# Changing a nanobody against ribosomal protein uL18

The target was large ribosomal subunit protein uL18, or possibly one domain of it: MITKVDRNAVRKKRHARIRKKIFGTTERPRLSVFRSNKHIYAQIIDDTKSATIVSASTLDKEFGLDSTNNIEAAKKVGELVAKRALEKGIKQVVFDRGGYLYHGRVKALADAAREAGLEF

The starting nanobody, numbered sequentially rather than by an antibody scheme: DVQLVESGGGLVQAGGSLRVSCAASGRTFSDLSFGWFRQAPGKEREFVAAITSFGLVTYYADSVKGRFTISRDSAKNTVYLQMNSLKPEDTAVYYCAARERGRYVNLYREESYDYWGQGTQVTVSS

Computed backbone of the complex, before any changes:
Amino acid sequence: MITKVDRNAVRKKRHARIRKKIFGTTERPRLSVFRSNKHIYAQIIDDTKSATIVSASTLDKEFGLDSTNNIEAAKKVGELVAKRALEKGIKQVVFDRGGYLYHGRVKALADAAREAGLEF
Amino acid sequence: DVQLVESGGGLVQAGGSLRVSCAASGRTFSDLSFGWFRQAPGKEREFVAAITSFGLVTYYADSVKGRFTISRDSAKNTVYLQMNSLKPEDTAVYYCAARERGRYVNLYREESYDYWGQGTQVTVSS
């Protein structure tokens, strides 16, 4: 019997550890990232209210790219979530890498959000 | 290497409109953010407008807000600056500038941009 490592369970453990140190306020909400097998998601969350303020993903009508799970897709999601945050007057966030390593798609999303004007 | 070629400048009456264009080549267009800057004779070059790689966020200098619109067309690899309600104070050489994705610098600053066009003259007569 060979049991494969559950990569999502490992990520969730890392994310729980990160969440001990990262908390989104109304003034500086949390930009959180999630990746599924096919899609990339970002949310901006006010943890004081347990409420999502804005979100963006590769499933949005505004997304508009053929590929949904690459660097370019991550970059567009980052720009889109930043646009929606800025429309709500949110400029400052705390970044939550969602238990993923800070490289590749996660880094590309964050870099695009910063380029679009989010501060973190 | 990125090459930027501005066009569409000219002479226009105060209150008129003009659209300048910036054709980009040499790199994938969606990898680039763009800005427009201008320089009047004897003055320092100043920020006018900027647009992000996918066109979802735009910025404008206070002096042009409500009058100028930056846009991009990925099918034509071109960035536009639509200038309405032009004033003599808008007379300048207009420069297109581009930067690669993955930089963490402010889009308002000249130092944030890696590539520059030669400029196109816009003259607004009273």

Every structure and outcome here is a computed prediction, and none rests on a binding measurement.

1. Phe54Tyr, in the nanobody's CDR2, was predicted to diminish binding sharply. In the starting design, which served as the template, Phe54 lay against the target's Leu65, Glu72, Lys75, Lys76 and Glu79, and its backbone hydrogen-bonded to Glu79. Lysine and glutamate have hydrocarbon stems that can cradle a ring despite their charged tips. Tyrosine adds only a hydroxyl, yet the mutant could not be placed reliably on the target, perhaps because that group lacked room or a partner.

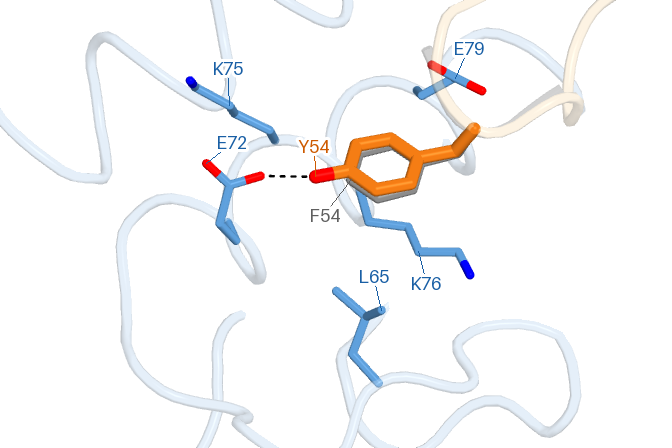
Phe54Tyr beside target residues Leu65, Glu72, Lys75, Lys76 and Glu79, with the old side chain in gray, the new one in orange and the target's residues in blue. The close-ups each come from a single predicted structure, whose polar contacts are dashed; the text goes by what most predictions agree on, which may be fewer bonds.

2. With Thr52Val in CDR2 and Arg101Lys in CDR3, the modelled interaction got much weaker, and no trustworthy bound arrangement emerged. Thr52 had hydrogen-bonded to the target's Glu79 and rested against Glu79 and Ala116. Valine has a similar shape but no hydroxyl for such a bond. Lysine, meanwhile, kept the positive charge that Arg101 had held near the target's Lys75. The missing hydroxyl was a plausible culprit, but neither change was tested alone.

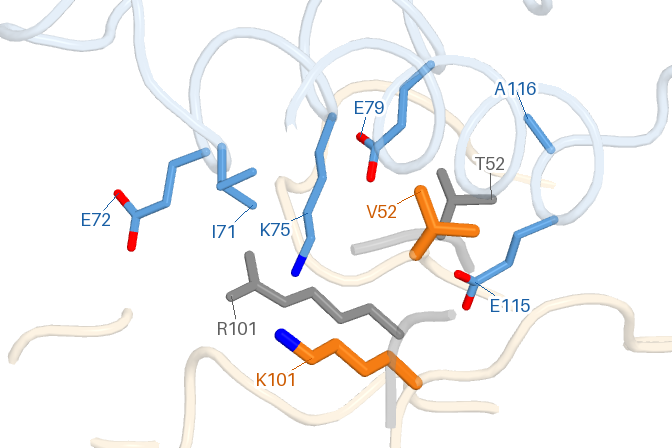
Thr52Val and Arg101Lys, with target residues including Lys75, Glu79, Glu115 and Ala116.

3. Phe54Gly was predicted to be very harmful. Glycine removed the ring that had spanned the target's surface from Leu65 to Glu79, and the model no longer settled on a binding position. The backbone could in principle still have bonded to Glu79, so the loss probably reflected the missing side chain or a floppier loop.

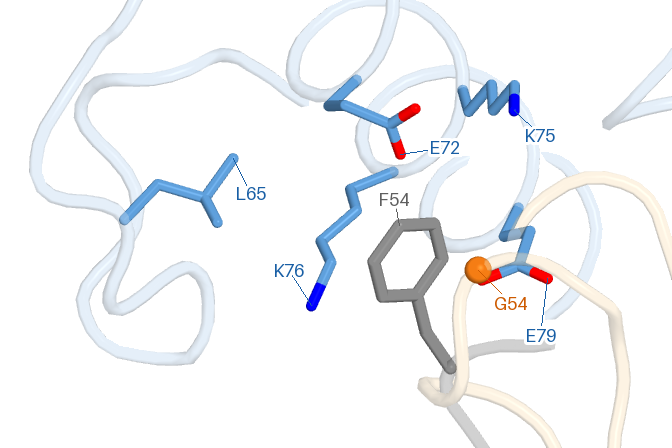
Phe54Gly, with the target's Leu65, Glu72, Lys75, Lys76 and Glu79.

4. Leu56Ser, also in CDR2, greatly diminished predicted binding. Leu56 had covered parts of the target's Glu79, Leu80 and Lys83 while its backbone bonded to Glu79. Small, polar serine would be a poor cover for a leucine and the stems of its charged neighbours, which may be why the mutant had no dependable placement.

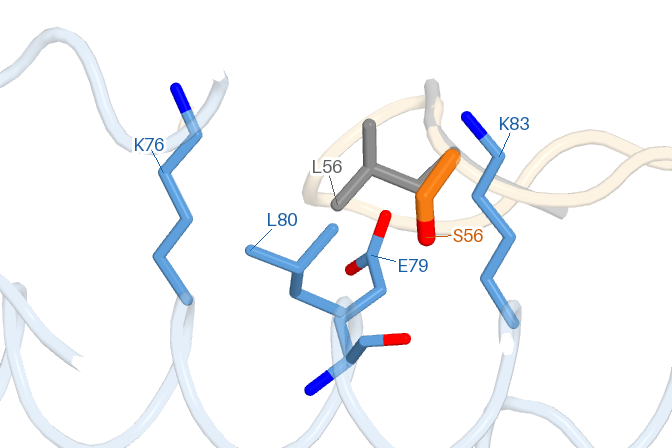
Leu56Ser overlaid on the template's pose, with the target's Lys76, Glu79, Leu80 and Lys83.

5. Phe54Trp made the modelled interaction far weaker and left the docking uncertain. Tryptophan offered more aromatic surface than phenylalanine for the patch around the target's Lys75 and Lys76, but in a wider shape. With tyrosine and glycine also disfavored, the site appeared to need a close fit that extra bulk could not supply.

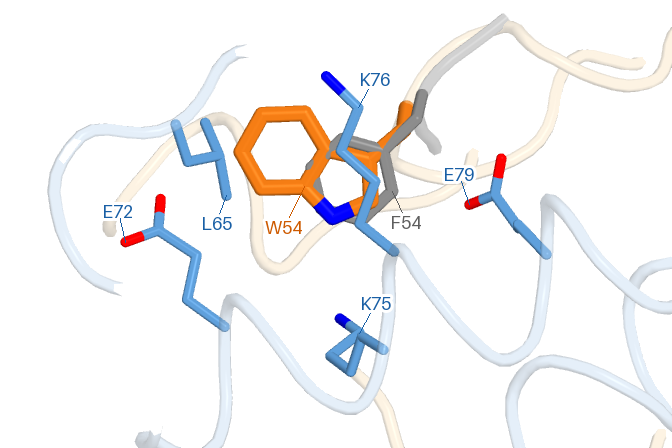
Phe54Trp among the target's Leu65, Glu72, Lys75, Lys76 and Glu79.

6. Arg103Leu, in CDR3, was predicted to be harmful, though less so than the preceding changes. Arg103 had only grazed the target's Glu115, and leucine made no consistent contact. So slight a touch explained little, although a positive charge near that glutamate may have helped from a distance. The starting design remained the template.

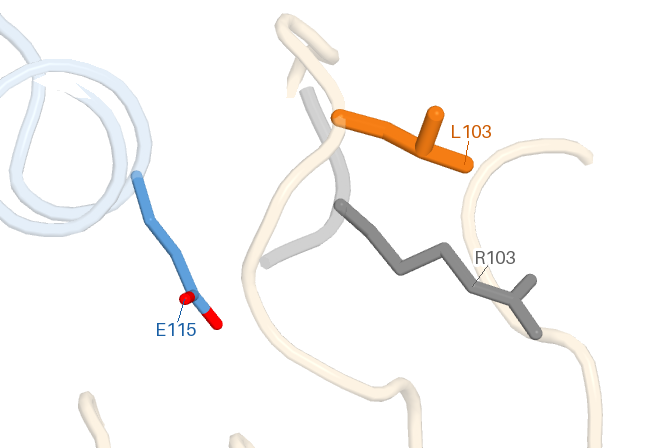
Arg103Leu and the target's Glu115.

7. The combination of Asp31Asn in CDR1 with Arg101Asp and Val105Arg in CDR3 was predicted to boost binding. Asp31 had scarcely reached the target's Lys75, whereas Asn31 hydrogen-bonded to it. At position 101, a like-charge encounter with Lys75 became a salt bridge, although the aspartate also sat near the negative Glu115. Arg105 brushed the target's Arg114 and Phe120, where valine had made no lasting contact. Elsewhere, the binder's Leu56 picked up Lys76 and its Ser30 lost a hydrogen bond to Glu72. Better partners for Lys75 seemed a likely benefit, but the credit could not be divided. This mutant became the template.

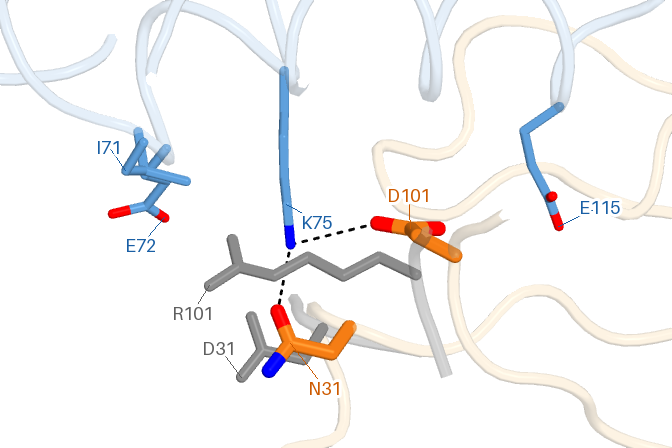
Arg101Asp and Asp31Asn, with the target's Ile71, Glu72, Lys75 and Glu115.

8. Phe54Gly, repeated on the new template, was again predicted to be very harmful. The ring had still been lying across the target's Glu72, Lys75, Lys76 and Glu79, and without it no convincing complex formed. The newly acquired bonds to Lys75 apparently could not make up for it.

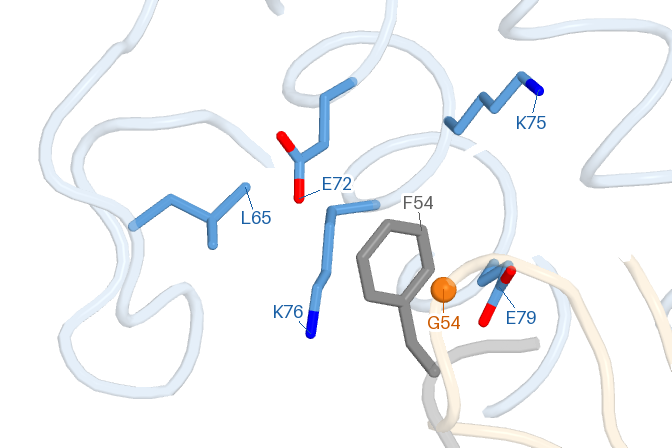
Phe54Gly in this template, with the target's Leu65, Glu72, Lys75, Lys76 and Glu79.

9. When Gly55Ser, Leu56Phe and Tyr59Trp were made together in CDR2, the modelled interaction got much weaker. The backbones of Gly55 and Leu56 had both bonded to the target's Glu79, and Tyr59 had touched Ala116 and hydrogen-bonded to its backbone. Serine might have strained a turn suited to glycine, phenylalanine might have crowded the leucine's spot by Leu80, and tryptophan lacked tyrosine's hydroxyl. The mutant's position was too uncertain to tell these possibilities apart.

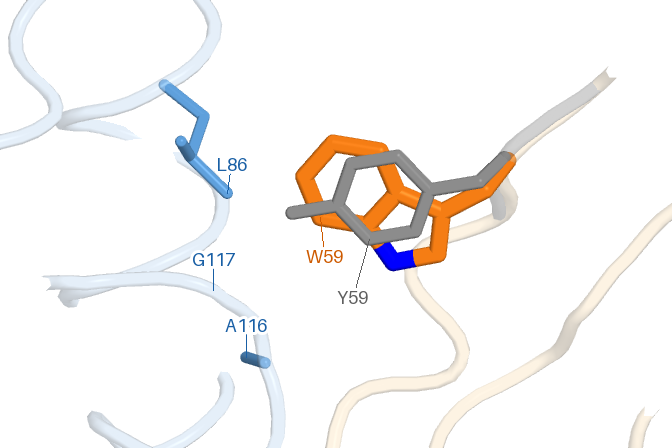
Tyr59Trp overlaid on the template's pose, with the target's Leu86, Ala116 and Gly117.

10. Leu107Arg, alone in CDR3, was predicted to be helpful. Leucine had made only glancing contact with the target's Glu115, while arginine hydrogen-bonded to that residue's backbone. Glu115 lies near the end of a helix, where exposed carbonyl oxygens could suit a long, positively charged donor. The binder's Ser30 also regained its bond to Glu72, and Leu56 let go of Lys76. Asp101 settled against Glu115 and lost its salt bridge with Lys75, suggesting that the bridge was dispensable. Arg107 joined the template.

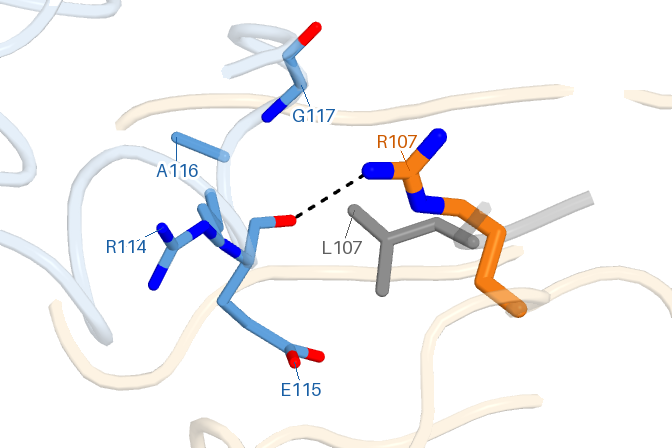
Leu107Arg, with the target's Arg114, Glu115, Ala116 and Gly117.

11. Ser53Met in CDR2, paired with Asp101Tyr in CDR3, made the modelled interaction stronger. Met53 kept serine's backbone bond to the target's Glu79 and added side-chain contact with Lys75 and Ala112. Tyr101 removed the negative charge beside Glu115 and lay across Lys75, Asp111 and Glu115. A neutral ring may suit a place flanked by both charges, where either an acid or a base had met a like-charged neighbour. The binder's Ser30 gained a backbone bond to Lys75, while Val57 and Tyr59 stopped pressing on Ala116. Both changes were carried forward, their separate contributions unknown.

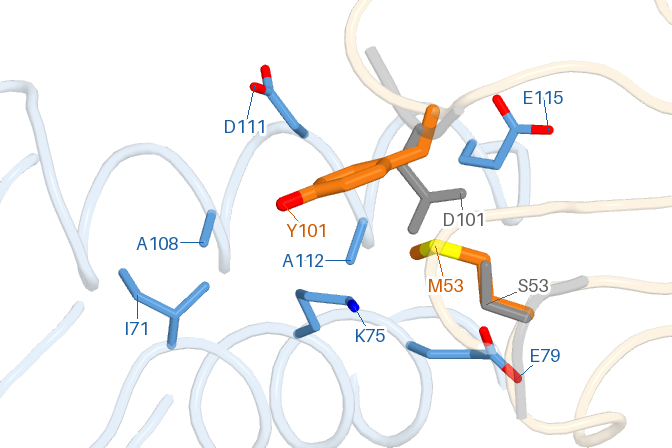
Asp101Tyr and Ser53Met, with target residues including Lys75, Glu79, Asp111, Ala112 and Glu115.

12. Phe54Leu was predicted to diminish binding severely. Leucine kept the backbone bond to the target's Glu79 and still touched Lys76 and Glu79, but it no longer reached Glu72 or Lys75. The binder's Ser30 lost its hydrogen bonds to those same residues. Being hydrophobic was apparently not enough here, and the flat phenyl ring may also have helped keep CDR1 seated.

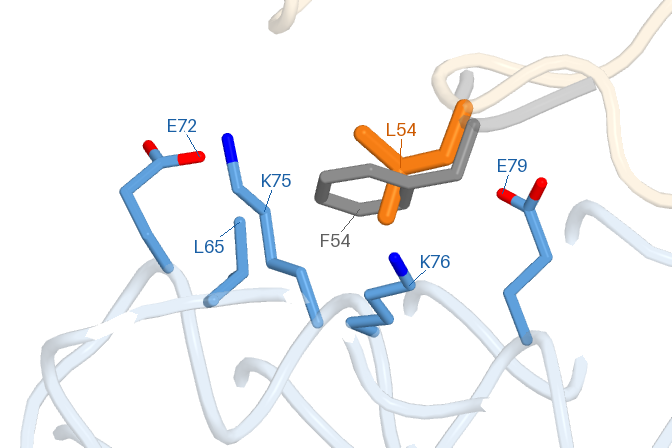
Phe54Leu, with the target's Leu65, Glu72, Lys75, Lys76 and Glu79.

13. Met53Asn and Val57Asn in CDR2, together with Tyr104Gln in CDR3, were predicted to be very harmful. Asn53 held the backbone bond to the target's Glu79 but gave up methionine's contacts with Lys75 and Ala112. Asn57 stayed on Lys83 and traded Leu86 for Ala116. Gln104 only skimmed Arg114, against which the tyrosine ring had rested, and the binder's Ser30 lost its backbone bond to Lys75. Each change put a polar amide in place of a more hydrophobic side chain, so poorer packing was a reasonable explanation for the set.

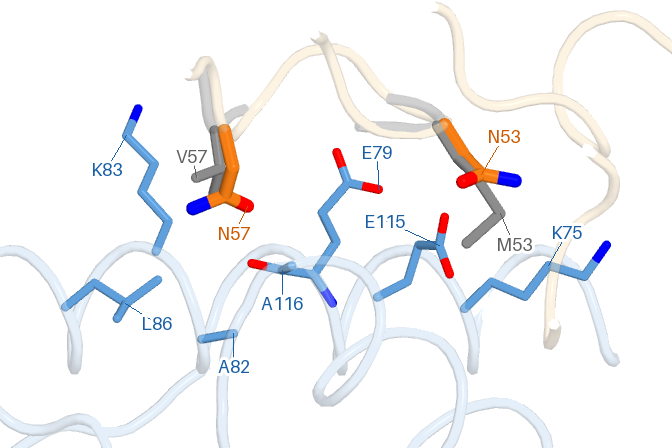
Val57Asn and Met53Asn, with target residues including Lys75, Glu79, Lys83, Leu86 and Ala116.

14. With Ser33Thr in CDR1 and Thr52Glu in CDR2, the modelled interaction got far weaker. In the template, Ser33 had nestled against the target's Glu115 and hydrogen-bonded to it, but the branched threonine made no stable contact. Glu52 still touched Ala116, but lost the bond to Glu79 and brought a negative charge close to Glu115. The binder's Ser30 and Asn31 also lost their bonds to Glu72 and Lys75. Repulsion in this acidic area may have shifted the nanobody, though the threonine could have contributed too.

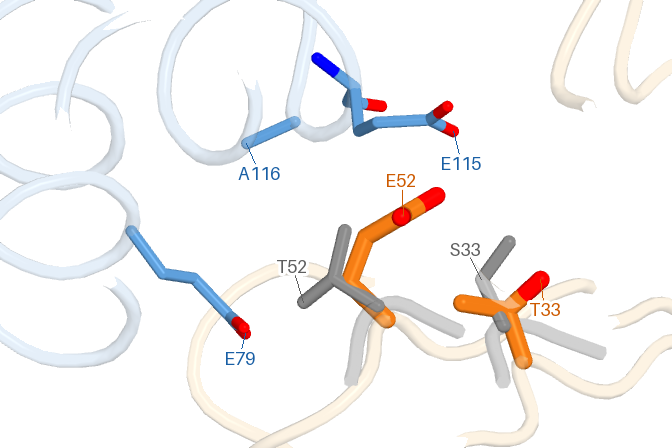
Thr52Glu and Ser33Thr, with the target's Glu79, Glu115 and Ala116.

15. Ser30Lys in CDR1, with Thr52Gln and Tyr59Lys in CDR2, was predicted to diminish binding greatly. Lys30 gave up serine's bonds to the target's Glu72 and Lys75 and hardly met Glu72, despite their opposite charges. Lys59 lost tyrosine's bond to the Ala116 backbone. Gln52 dropped the hydrogen bond to Glu79 but touched Glu115 and bonded to the backbones of Ala112 and Ala116. The binder's Leu56 and Val57 gained contacts with Lys76 and Glu79, respectively, while Asn31 lost its bond to Lys75, Ser33 its packing against Glu115, and Met53 its backbone bond to Glu79. The new contacts seemingly did not repay those they displaced.

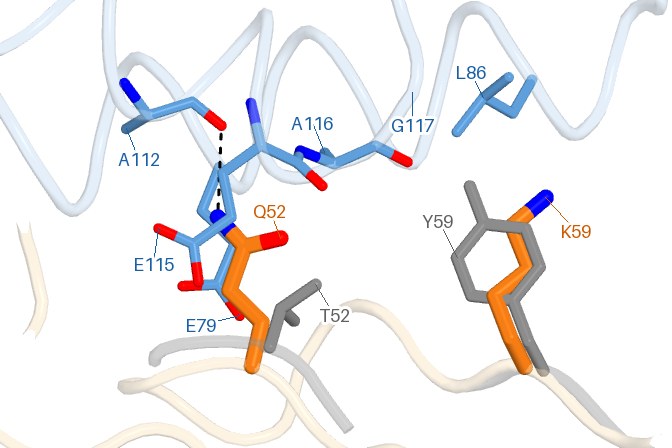
Thr52Gln and Tyr59Lys, with target residues including Glu79, Ala112, Glu115 and Ala116.

The best design overall was mutant 11, which differed from the start by Asp31Asn, Ser53Met, Arg101Tyr, Val105Arg and Leu107Arg. It had a confidently modelled interface and was predicted to bind far better than the starting nanobody.

Its sequence: DVQLVESGGGLVQAGGSLRVSCAASGRTFSNLSFGWFRQAPGKEREFVAAITMFGLVTYYADSVKGRFTISRDSAKNTVYLQMNSLKPEDTAVYYCAAREYGRYRNRYREESYDYWGQGTQVTVSS

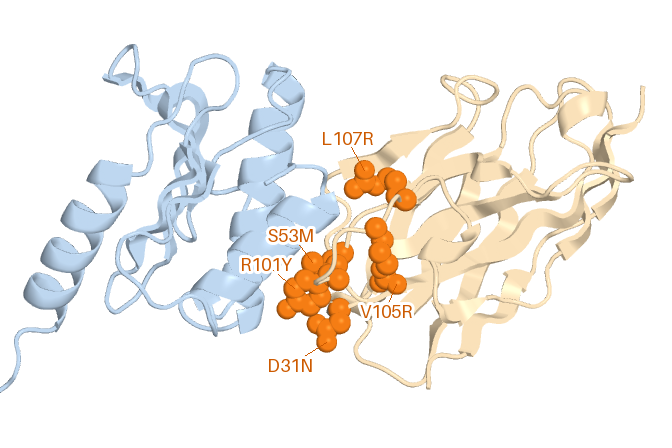
The whole final complex, with the target in pale blue, the nanobody in pale orange and the side chains that differ from the start as orange spheres.

For this target, the predictions favored a binder whose CDR2 wrapped around the target's Glu79, bonding to it through the hydroxyl of Thr52 and the backbone of residues 53 to 56. Phenylalanine at binder position 54 was the clearest requirement, preferred over larger and smaller replacements alike. Hydrophobic side chains suited its neighbours: Leu56 by the target's Leu80 and, on evidence from combined changes, Met53 by Ala112 and Val57 by Leu86.

Around that core, the favored design offered small, neutral hydrogen-bonding residues at binder positions 30 and 31 to the target's Glu72 and Lys75, and spread Tyr101 between Lys75, Asp111 and Glu115. The target's Glu115 was met by the binder's Ser33, a salt bridge from Arg99, which was never varied, and a bond to its backbone from Arg107. The binder's Tyr59 bonded to the Ala116 backbone, and Tyr104 lay against Arg114.

The predictions argued against replacing the binder's Phe54, shrinking Leu56 to serine or exchanging Arg103 for leucine. Less directly, they also disfavored giving up the Thr52 hydroxyl, putting negative charge near the target's Glu115, and trading hydrophobic contacts for polar amides.